# Substitutions in an antibody Fv facing a Cytophagales sorting-domain protein

The starting design is an antibody Fv modelled against the strands and a short helix of a secretion system C-terminal sorting domain-containing protein from Cytophagales. All structures and binding effects here are computed, not measured.

Target: MTKDELVIFYNEPDEKVYVKVPAGLETHYQLSNLSGKILQEAVHEKALHDFDLSGLPEGIYFVIVNQDDVIRSKKIIRNLD

Starting design: VH: QVQLQESGPGLVKPSETLSLTCTVSGFSVTKYNLHWVRQAPGKGLEWLGVIYRGGRKRYNTPFTSRLTISVDTSKNQFSLKLSSVTAADTAVYYCARMDNSNLAHWGQGTLVTVSS VL: EIVLTQSPDFQSVTPKEKVTITCRASQSVLFFLHWYQQKPDQSPKLLIKHATTLASGIPSRFSGSGSGTDFTLTINSLEAEDAATYYCQQSIGPNLTFGQGTKLEIK

The predicted pose of the binder on its target:
Amino acid sequence: MTKDELVIFYNEPDEKVYVKVPAGLETHYQLSNLSGKILQEAVHEKALHDFDLSGLPEGIYFVIVNQDDVIRSKKIIRNLD
Amino acid sequence: QVQLQESGPGLVKPSETLSLTCTVSGFSVTKYNLHWVRQAPGKGLEWLGVIYRGGRKRYNTPFTSRLTISVDTSKNQFSLKLSSVTAADTAVYYCARMDNSNLAHWGQGTLVTVSS
Amino acid sequence: EIVLTQSPDFQSVTPKEKVTITCRASQSVLFFLHWYQQKPDQSPKLLIKHATTLASGIPSRFSGSGSGTDFTLTINSLEAEDAATYYCQQSIGPNLTFGQGTKLEIK
């Protein structure tokens, strides 16, 4: 998985983090809080995954994407203003 | 089957408040971000604002002083109030549900005319 | 404010022809760009979501491409029923905006 093929983005209008990867490869998606607790996760082969952050407190979260043992992550800052 | 339906008066006098209700079925108003969009006759689409499923609201900049969006969970409805209307507010008003950042479901629209 | 500029504003086309409509954003919207079809006296209908993904029930003659600031809606073999106004819309936000619209008519 190359850097140009991975998008991790917090879309404020719908309070979701979107993860876009190449389709057709099994990918493990995780959302964790600052302490490392896994809050949401999924495994599938689709090109787009989303995490719904509505209802979570403001703060720092991490998205972790694992495809073929290539792990990428991004810090997400959730502000409620 | 997801459905949204706008309702309210079709005629509003200048300086008064335009008030519309969107009644939804097939989903709960508490589970989705819910939008209002309008379209003046012969013109393009104009986003008015949103109420998020957590209750936060955001209004398009020209409307921040005049617009109120609210939800009634007991009736499974959300509503629009636009104060101090003028003829420029004559439009078809749509309610819409956002699915994964896109407006996938729209009501039929209701024409509101602002005239004396 | 993110401004979306569509081209052309209007196009008269013959059935079976390929039609291309462009949408340019004033700043990057990544893949948060959607296309809608609106026929006279109807509500908008989602055609393409997230720049390239065909919405449920939409004929395969419609396709979308692009990312960032430059996006294209393509109709590969125009049908008479495709006469409509087409809008792009960004959802990267925080405020949503629509393009000014492209009206297609059938010759």
């Amino acid at each position: 998985m190359t850097k140009d093929e991975l998008v991790i983005f917090y879309n404020e209008p719908d309070e979701k983090v979107y993860v876009k990867v190449p389709a057709g490869l099994e990918t493990h998606y995780q959302l964790s809080n600052l302490s490392g607790k896994i809050l949401q996760e999924a495994v599938h082969e689709k090109a787009l995954h989303d995490f719904d952050l509505s209802g979570l407190p403001e703060g720092i979260y991490f998205v972790i994407v694992n495809q073929d043992d290539v792990i990428r992550s991004k810090k997400i800052i959730r502000n409620l203003d | 089957q997801v459905q949204l339906q706008e309702s309210g008066p079709g005629l509003v006098k200048p300086s008064e408040t335009l008030s519309l209700t969107c009644t939804v079925s097939g989903f709960s108003v508490t589970k989705y971000n819910l939008h209002w969009v309008r379209q003046a006759p012969g013109k393009g689409l104009e986003w008015l604002g949103v109420i998020y499923r957590g209750g936060r609201k955001r209004y398009n900049t020209p409307f921040t002083s005049r617009l109120t969006i609210s939800v009634d969970t007991s009736k499974n409805q959300f509503s629009l109030k636009l104060s101090s209307v003028t003829a420029a507010d004559t439009a078809v008003y749509y309610c819409a549900r956002m699915d994964n950042s896109n407006l996938a479901h729209w009501g039929q629209g209701t024409l509101v005319t602002v005239s004396s | 404010e993110i401004v979306l500029t569509q081209s052309p504003d209007f196009q008269s086309v013959t059935p079976k022809e390929k039609v291309t409509i462009t949408c340019r954003a004033s700043q990057s919207v990544l893949f948060f760009l959607h296309w809608y079809q609106q026929k006279p006296d109807q509500s908008p209908k989602l055609l393409i979501k997230h720049a390239t993904t065909l919405a449920s029930g939409i004929p395969s003659r419609f396709s979308g491409s692009g990312s960032g600031t430059d996006f294209t809606l393509t109709i590969n073999s125009l049908e008479a029923e495709d006469a409509a106004t087409y809008y792009c819309q960004q959802s990267i936000g925080p405020n949503l905006t629509f393009g000014q619209g492209t009206k297609l008519e059938i010759k």

Numbering is sequential along each chain. Light-chain Leu30, Phe31, Phe32 and Ile92 cover a patch around target Phe9 and Tyr18. The heavy chain meets a more polar surface, where its Arg53 and Arg56 form salt bridges with target Asp52 and Glu15, respectively.

## Heavy-chain S101G / light-chain F31Y

Heavy-chain Ser101 hydrogen-bonds through its backbone to target Asp14 and Tyr18, while light-chain Phe31 lies against target Val7, Tyr18, Lys20 and Leu48. Evaluated against the starting baseline, S101G/F31Y is predicted to be strongly unfavorable. No reliable pose emerges, and neither substitution can be singled out.

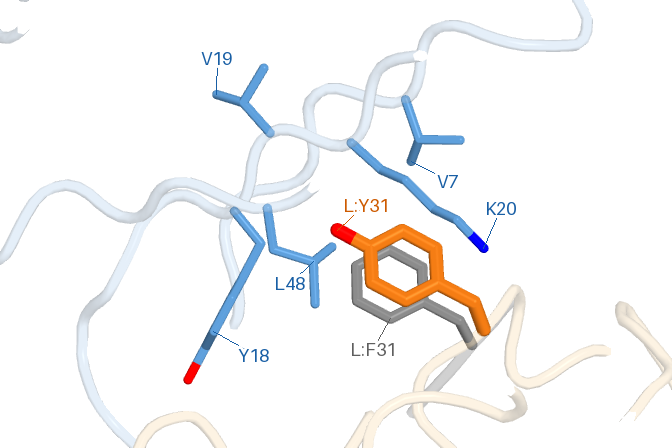
Light-chain F31Y, old side chain gray and new orange, with target Val7, Tyr18, Lys20 and Leu48 in blue. These views use one predicted model apiece and draw its polar contacts as dashes; a bond that most other predictions lack is treated as absent in the text.

## Heavy-chain N33H/R53K

Asn33 hydrogen-bonds to the target's Pro13 backbone, and Arg53 engages target Asp52 and Ser54 close to Lys16. Relative to the baseline, N33H/R53K is likely neutral for binding. His33 bonds to the target's Asp14 backbone instead, and Lys53 keeps the salt bridge, suggesting an even exchange.

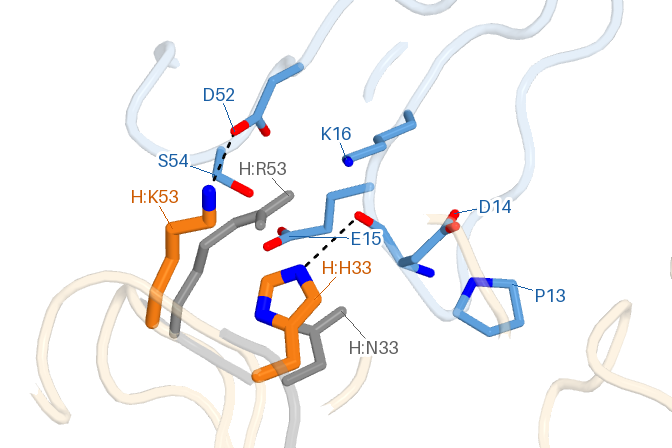
Heavy-chain N33H/R53K with target Pro13, Asp14, Asp52 and Ser54.

## Heavy-chain S101Y / light-chain F32I

Heavy-chain Ser101 and light-chain Phe32 both touch target Tyr18, and Phe32 also meets target Phe9 and Asn11. There is reason to expect that S101Y/F32I makes binding much weaker. The mutant cannot be placed confidently; crowding by the tyrosine or loss of the phenyl ring could be responsible.

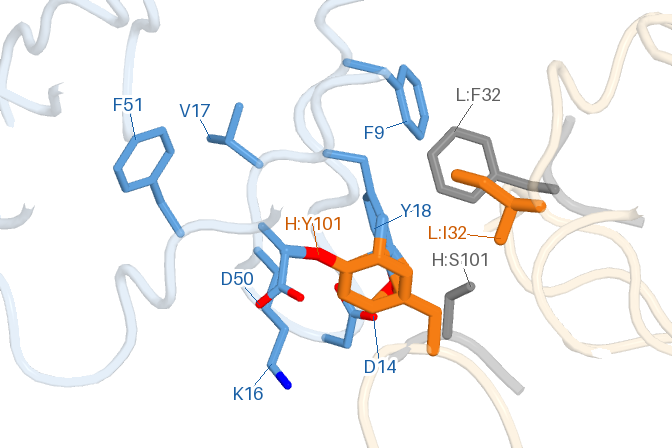
Heavy-chain S101Y and light-chain F32I with target Phe9, Asp14 and Tyr18.

## Heavy-chain Y52K

Tyr52 rests against target Pro13 and Glu15. For the Y52K mutant, binding probably improves greatly, and it becomes the baseline.

Lys52 hydrogen-bonds to the target's Pro13 backbone. Some packing is lost elsewhere, but heavy-chain Asn100 gains a hydrogen bond to target Asp50, and heavy-chain Ser101 gains bonds to target Asn11 and Asp14. A flexible cation plausibly suits this acidic stretch better than a ring and lets the neighboring loop settle.

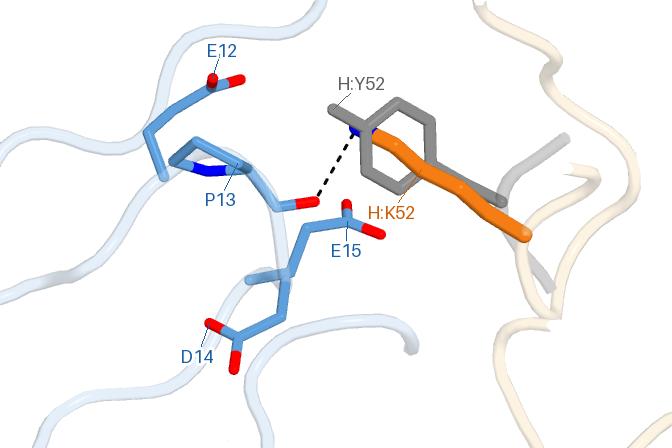
Heavy-chain Y52K with target Glu12, Pro13, Asp14 and Glu15.

## Heavy-chain K52R

Lys52 donates a hydrogen bond to the target's Pro13 backbone. Carrying K52R, the Fv is probably a weaker binder than the baseline. Arginine keeps both bond and charge, so the contacts do not explain the decline.

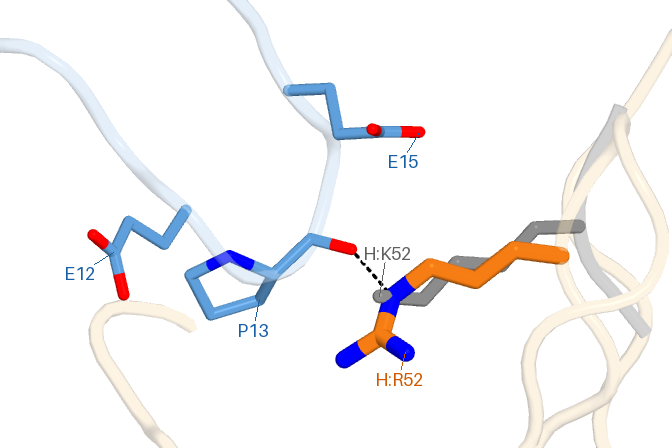
Heavy-chain K52R with target Glu12, Pro13 and Glu15.

## Heavy-chain N100H

Asn100 hydrogen-bonds to target Lys16 and Asp50 and leans on Tyr18. Compared with the baseline, N100H is predicted to produce equivalent binding, and it is not retained. Histidine preserves both bonds and trades packing for a backbone hydrogen bond to target Tyr18, apparently filling the same role.

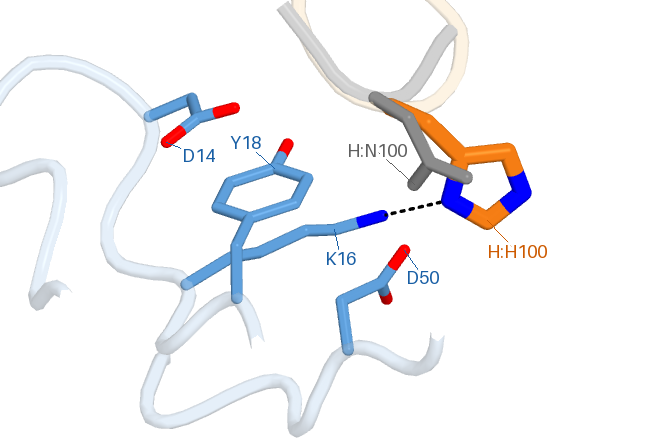
Heavy-chain N100H with target Lys16, Tyr18 and Asp50.

## Light-chain P94G

Pro94 only grazes target Pro13. When P94G is evaluated for binding, the computed verdict is strongly unfavorable. Glycine makes the same marginal contact, which leaves the loss unexplained, although its flexibility may unsettle the loop.

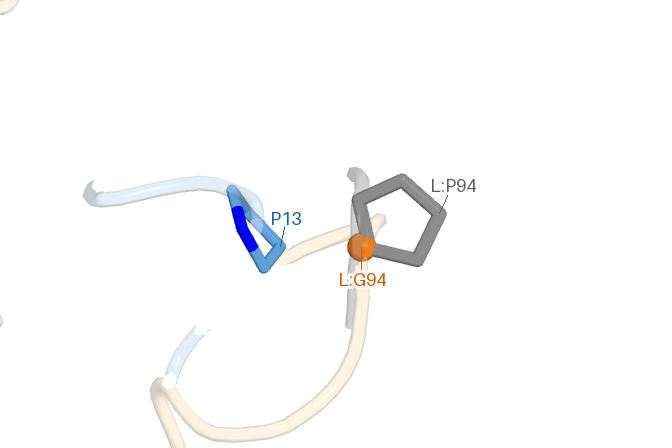
Light-chain P94G beside target Pro13.

## Light-chain F31D

Phe31 covers target Val7, Tyr18, Lys20 and Leu48. Relative to the baseline, F31D is likely very detrimental to binding. Asp31 forms a salt bridge with target Lys20 but gives up the ring's packing, and heavy-chain Arg56 loses its bridge to target Glu15. An ion pair seems a poor replacement for covering this largely nonpolar surface.

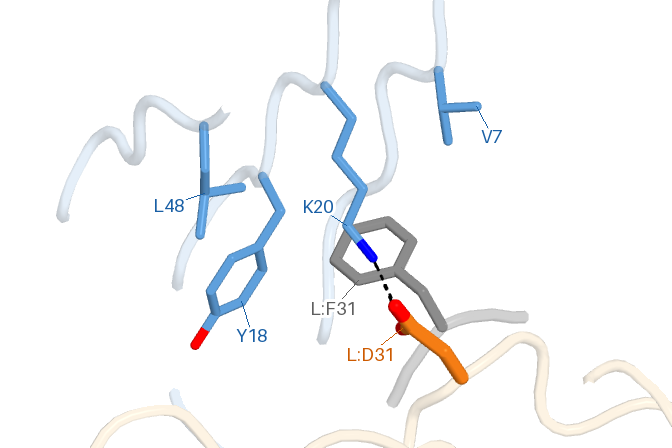
Light-chain F31D with target Val7, Tyr18, Lys20 and Leu48.

## Light-chain F32S

Phe32 sits against target Phe9, Asn11 and Tyr18. F32S can be expected to make binding far weaker. No dependable pose is found, probably because a small polar side chain cannot fill the space beside the target's two aromatic rings.

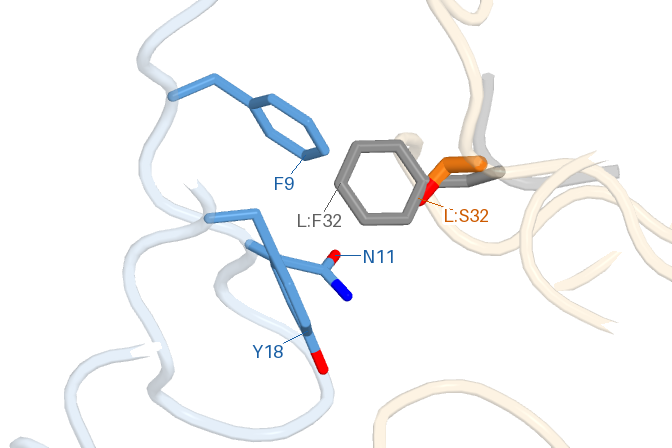
Light-chain F32S with target Phe9, Asn11 and Tyr18.

## Heavy-chain N100L / light-chain F32S

Heavy-chain Asn100 bonds to target Lys16 and Asp50, while light-chain Phe32 meets the aromatic patch. For the N100L/F32S mutant, binding probably deteriorates sharply. Its placement is uncertain, and since F32S alone is predicted to do severe damage, little can be inferred about leucine.

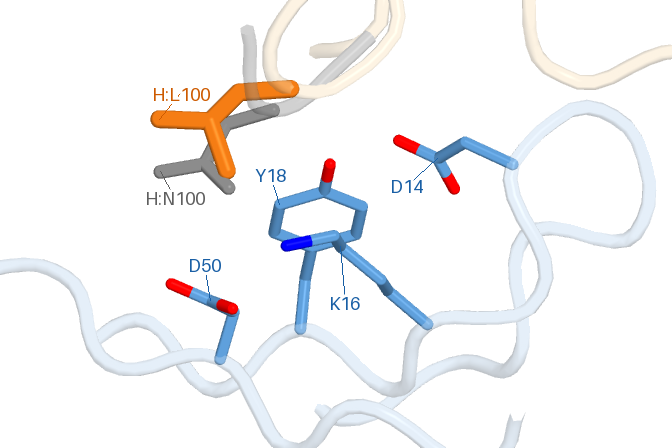
Heavy-chain N100L with target Lys16, Tyr18 and Asp50.

## Light-chain L30E/P94F

Leu30 lies on target Phe9, and Pro94 just brushes target Pro13. Carrying L30E/P94F, the Fv is probably a stronger binder, and both substitutions join Y52K in the baseline.

Glu30 still touches target Phe9, while Phe94 packs against target Glu12 and Pro13. Light-chain Phe31 loses contact with target Val7 and Leu48. Fuller coverage of the helix could explain the gain, but neither substitution is tested alone.

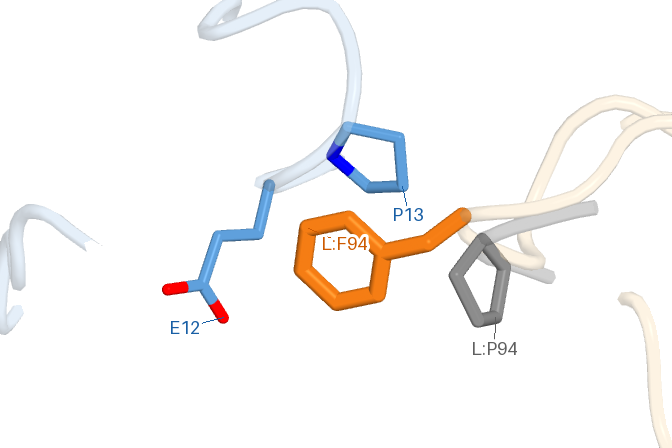
Light-chain P94F with target Glu12 and Pro13.

## Heavy-chain R58Y

Arg58 has no lasting contact with the target. Compared with the new baseline, R58Y is predicted to produce much looser binding. Tyr58 has no steady partner either, and although some light-chain packing returns, heavy-chain Arg56 loses its salt bridge to target Glu15. Arg58 may act indirectly, supporting the loop or supplying positive charge near an acidic surface.

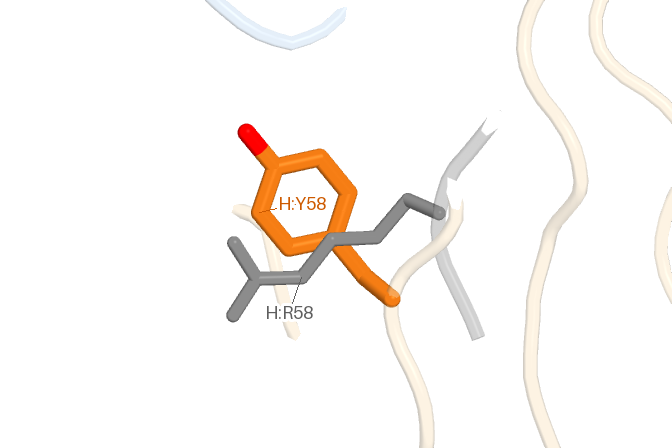
Heavy-chain R58Y, with no target residue near enough to be drawn.

## Heavy-chain N100K

Asn100 still contacts target Lys16, Tyr18 and Asp50. Assessed for binding, N100K is computed to be neutral, so the baseline stands. Lys100 forms a salt bridge with target Asp50, a gain perhaps cancelled by repulsion from target Lys16 and the lost Tyr18 packing.

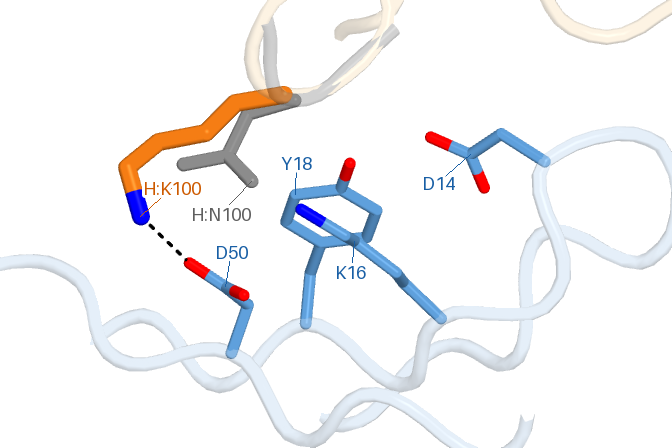
Heavy-chain N100K with target Lys16, Tyr18 and Asp50.

## Heavy-chain N33H/N100K

Asn33 now only skims target Pro13 and Asp14, while Asn100 bonds to target Lys16 and Asp50. Relative to the baseline, N33H/N100K is likely detrimental to binding. Lys100 pairs with target Asp50, and His33 bonds to the target's Asp14 backbone. Heavy-chain Arg53 loses its bonds to that backbone and to target Ser54, which may outweigh the gains.

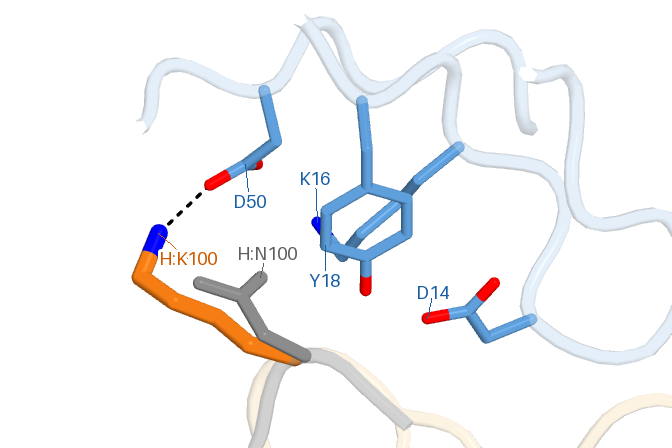
Heavy-chain N100K in the double mutant, with target Asp14, Lys16, Tyr18 and Asp50.

## Heavy-chain N33H

Here Asn33, at the edge of target Pro13 and Asp14, is replaced alone. There is reason to expect that N33H makes binding weaker.

His33 again engages the target's Asp14 backbone, heavy-chain Arg53 loses the same two bonds, and heavy-chain Lys52 shifts from target Pro13 to Glu12. Histidine appears to compete with its neighbors. Its cost may depend on context, since the neutral N33H/R53K mutant has neither Lys52 nor Arg53.

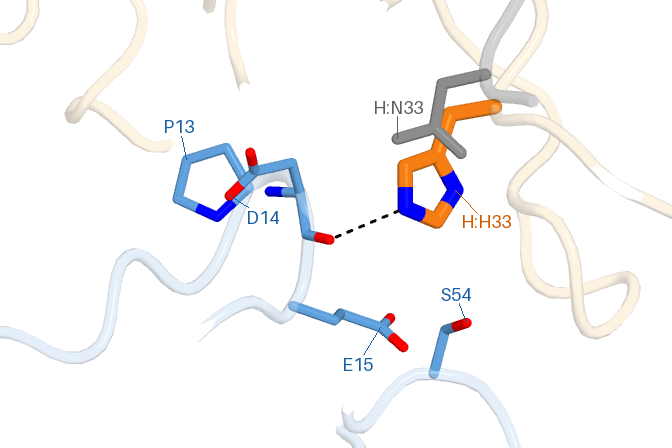
Heavy-chain N33H with target Pro13, Asp14, Glu15 and Ser54.

## Light-chain F31R/F94M

Phe31 rests on target Tyr18 and Lys20, and Phe94 on target Glu12 and Pro13. For the F31R/F94M mutant, binding probably deteriorates greatly. No convincing pose results. Losing two rings and placing a cation near target Lys20 could both contribute, but the effects cannot be separated.

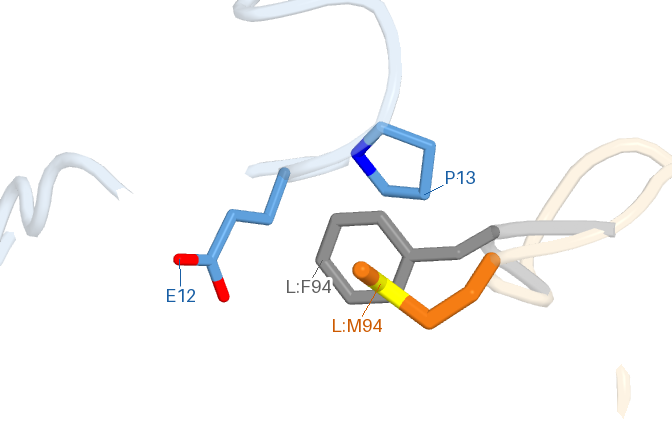
Light-chain F94M, laid onto the earlier design's pose, with target Glu12 and Pro13.

## Heavy-chain Y52K with light-chain L30E/P94F

The best design overall carries these three substitutions. It has a confidently modelled interface and is predicted to bind far better than the start.

Final design: VH: QVQLQESGPGLVKPSETLSLTCTVSGFSVTKYNLHWVRQAPGKGLEWLGVIKRGGRKRYNTPFTSRLTISVDTSKNQFSLKLSSVTAADTAVYYCARMDNSNLAHWGQGTLVTVSS VL: EIVLTQSPDFQSVTPKEKVTITCRASQSVEFFLHWYQQKPDQSPKLLIKHATTLASGIPSRFSGSGSGTDFTLTINSLEAEDAATYYCQQSIGFNLTFGQGTKLEIK

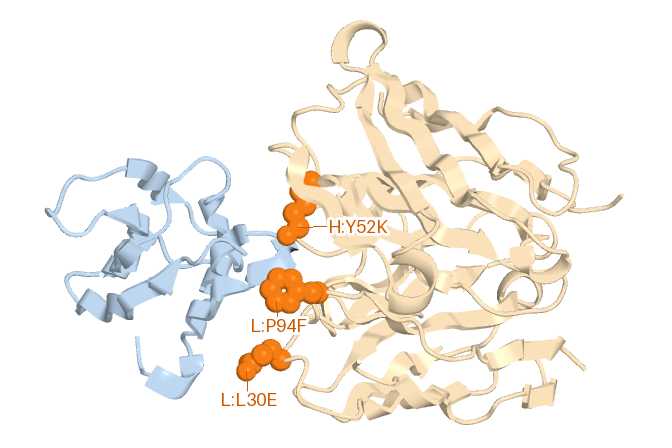
The final complex, target pale blue and binder pale orange, with side chains that differ from the start as orange spheres.

## What this target wants from a binder

Over the target's Phe9 and Tyr18 patch, the predictions favor phenylalanine at light-chain positions 31 and 32, and argue against small polar or acidic replacements. Light-chain Phe94 on the helix is favored together with Glu30, whereas glycine at 94 is best avoided.

Along the acidic surface, they favor a cationic heavy-chain loop: lysine at 52 over tyrosine or arginine, salt bridges from 53 and 56, and Arg58 retained despite its lack of steady contact. Heavy-chain position 100 accepts asparagine, histidine or lysine, each able to engage target Asp50. Heavy-chain Ser101 makes a rich set of hydrogen bonds and seems worth keeping, though it is replaced only in double mutants. With this network in place, the predictions disfavor histidine at heavy-chain 33, whose new contacts appear to come at its neighbors' expense.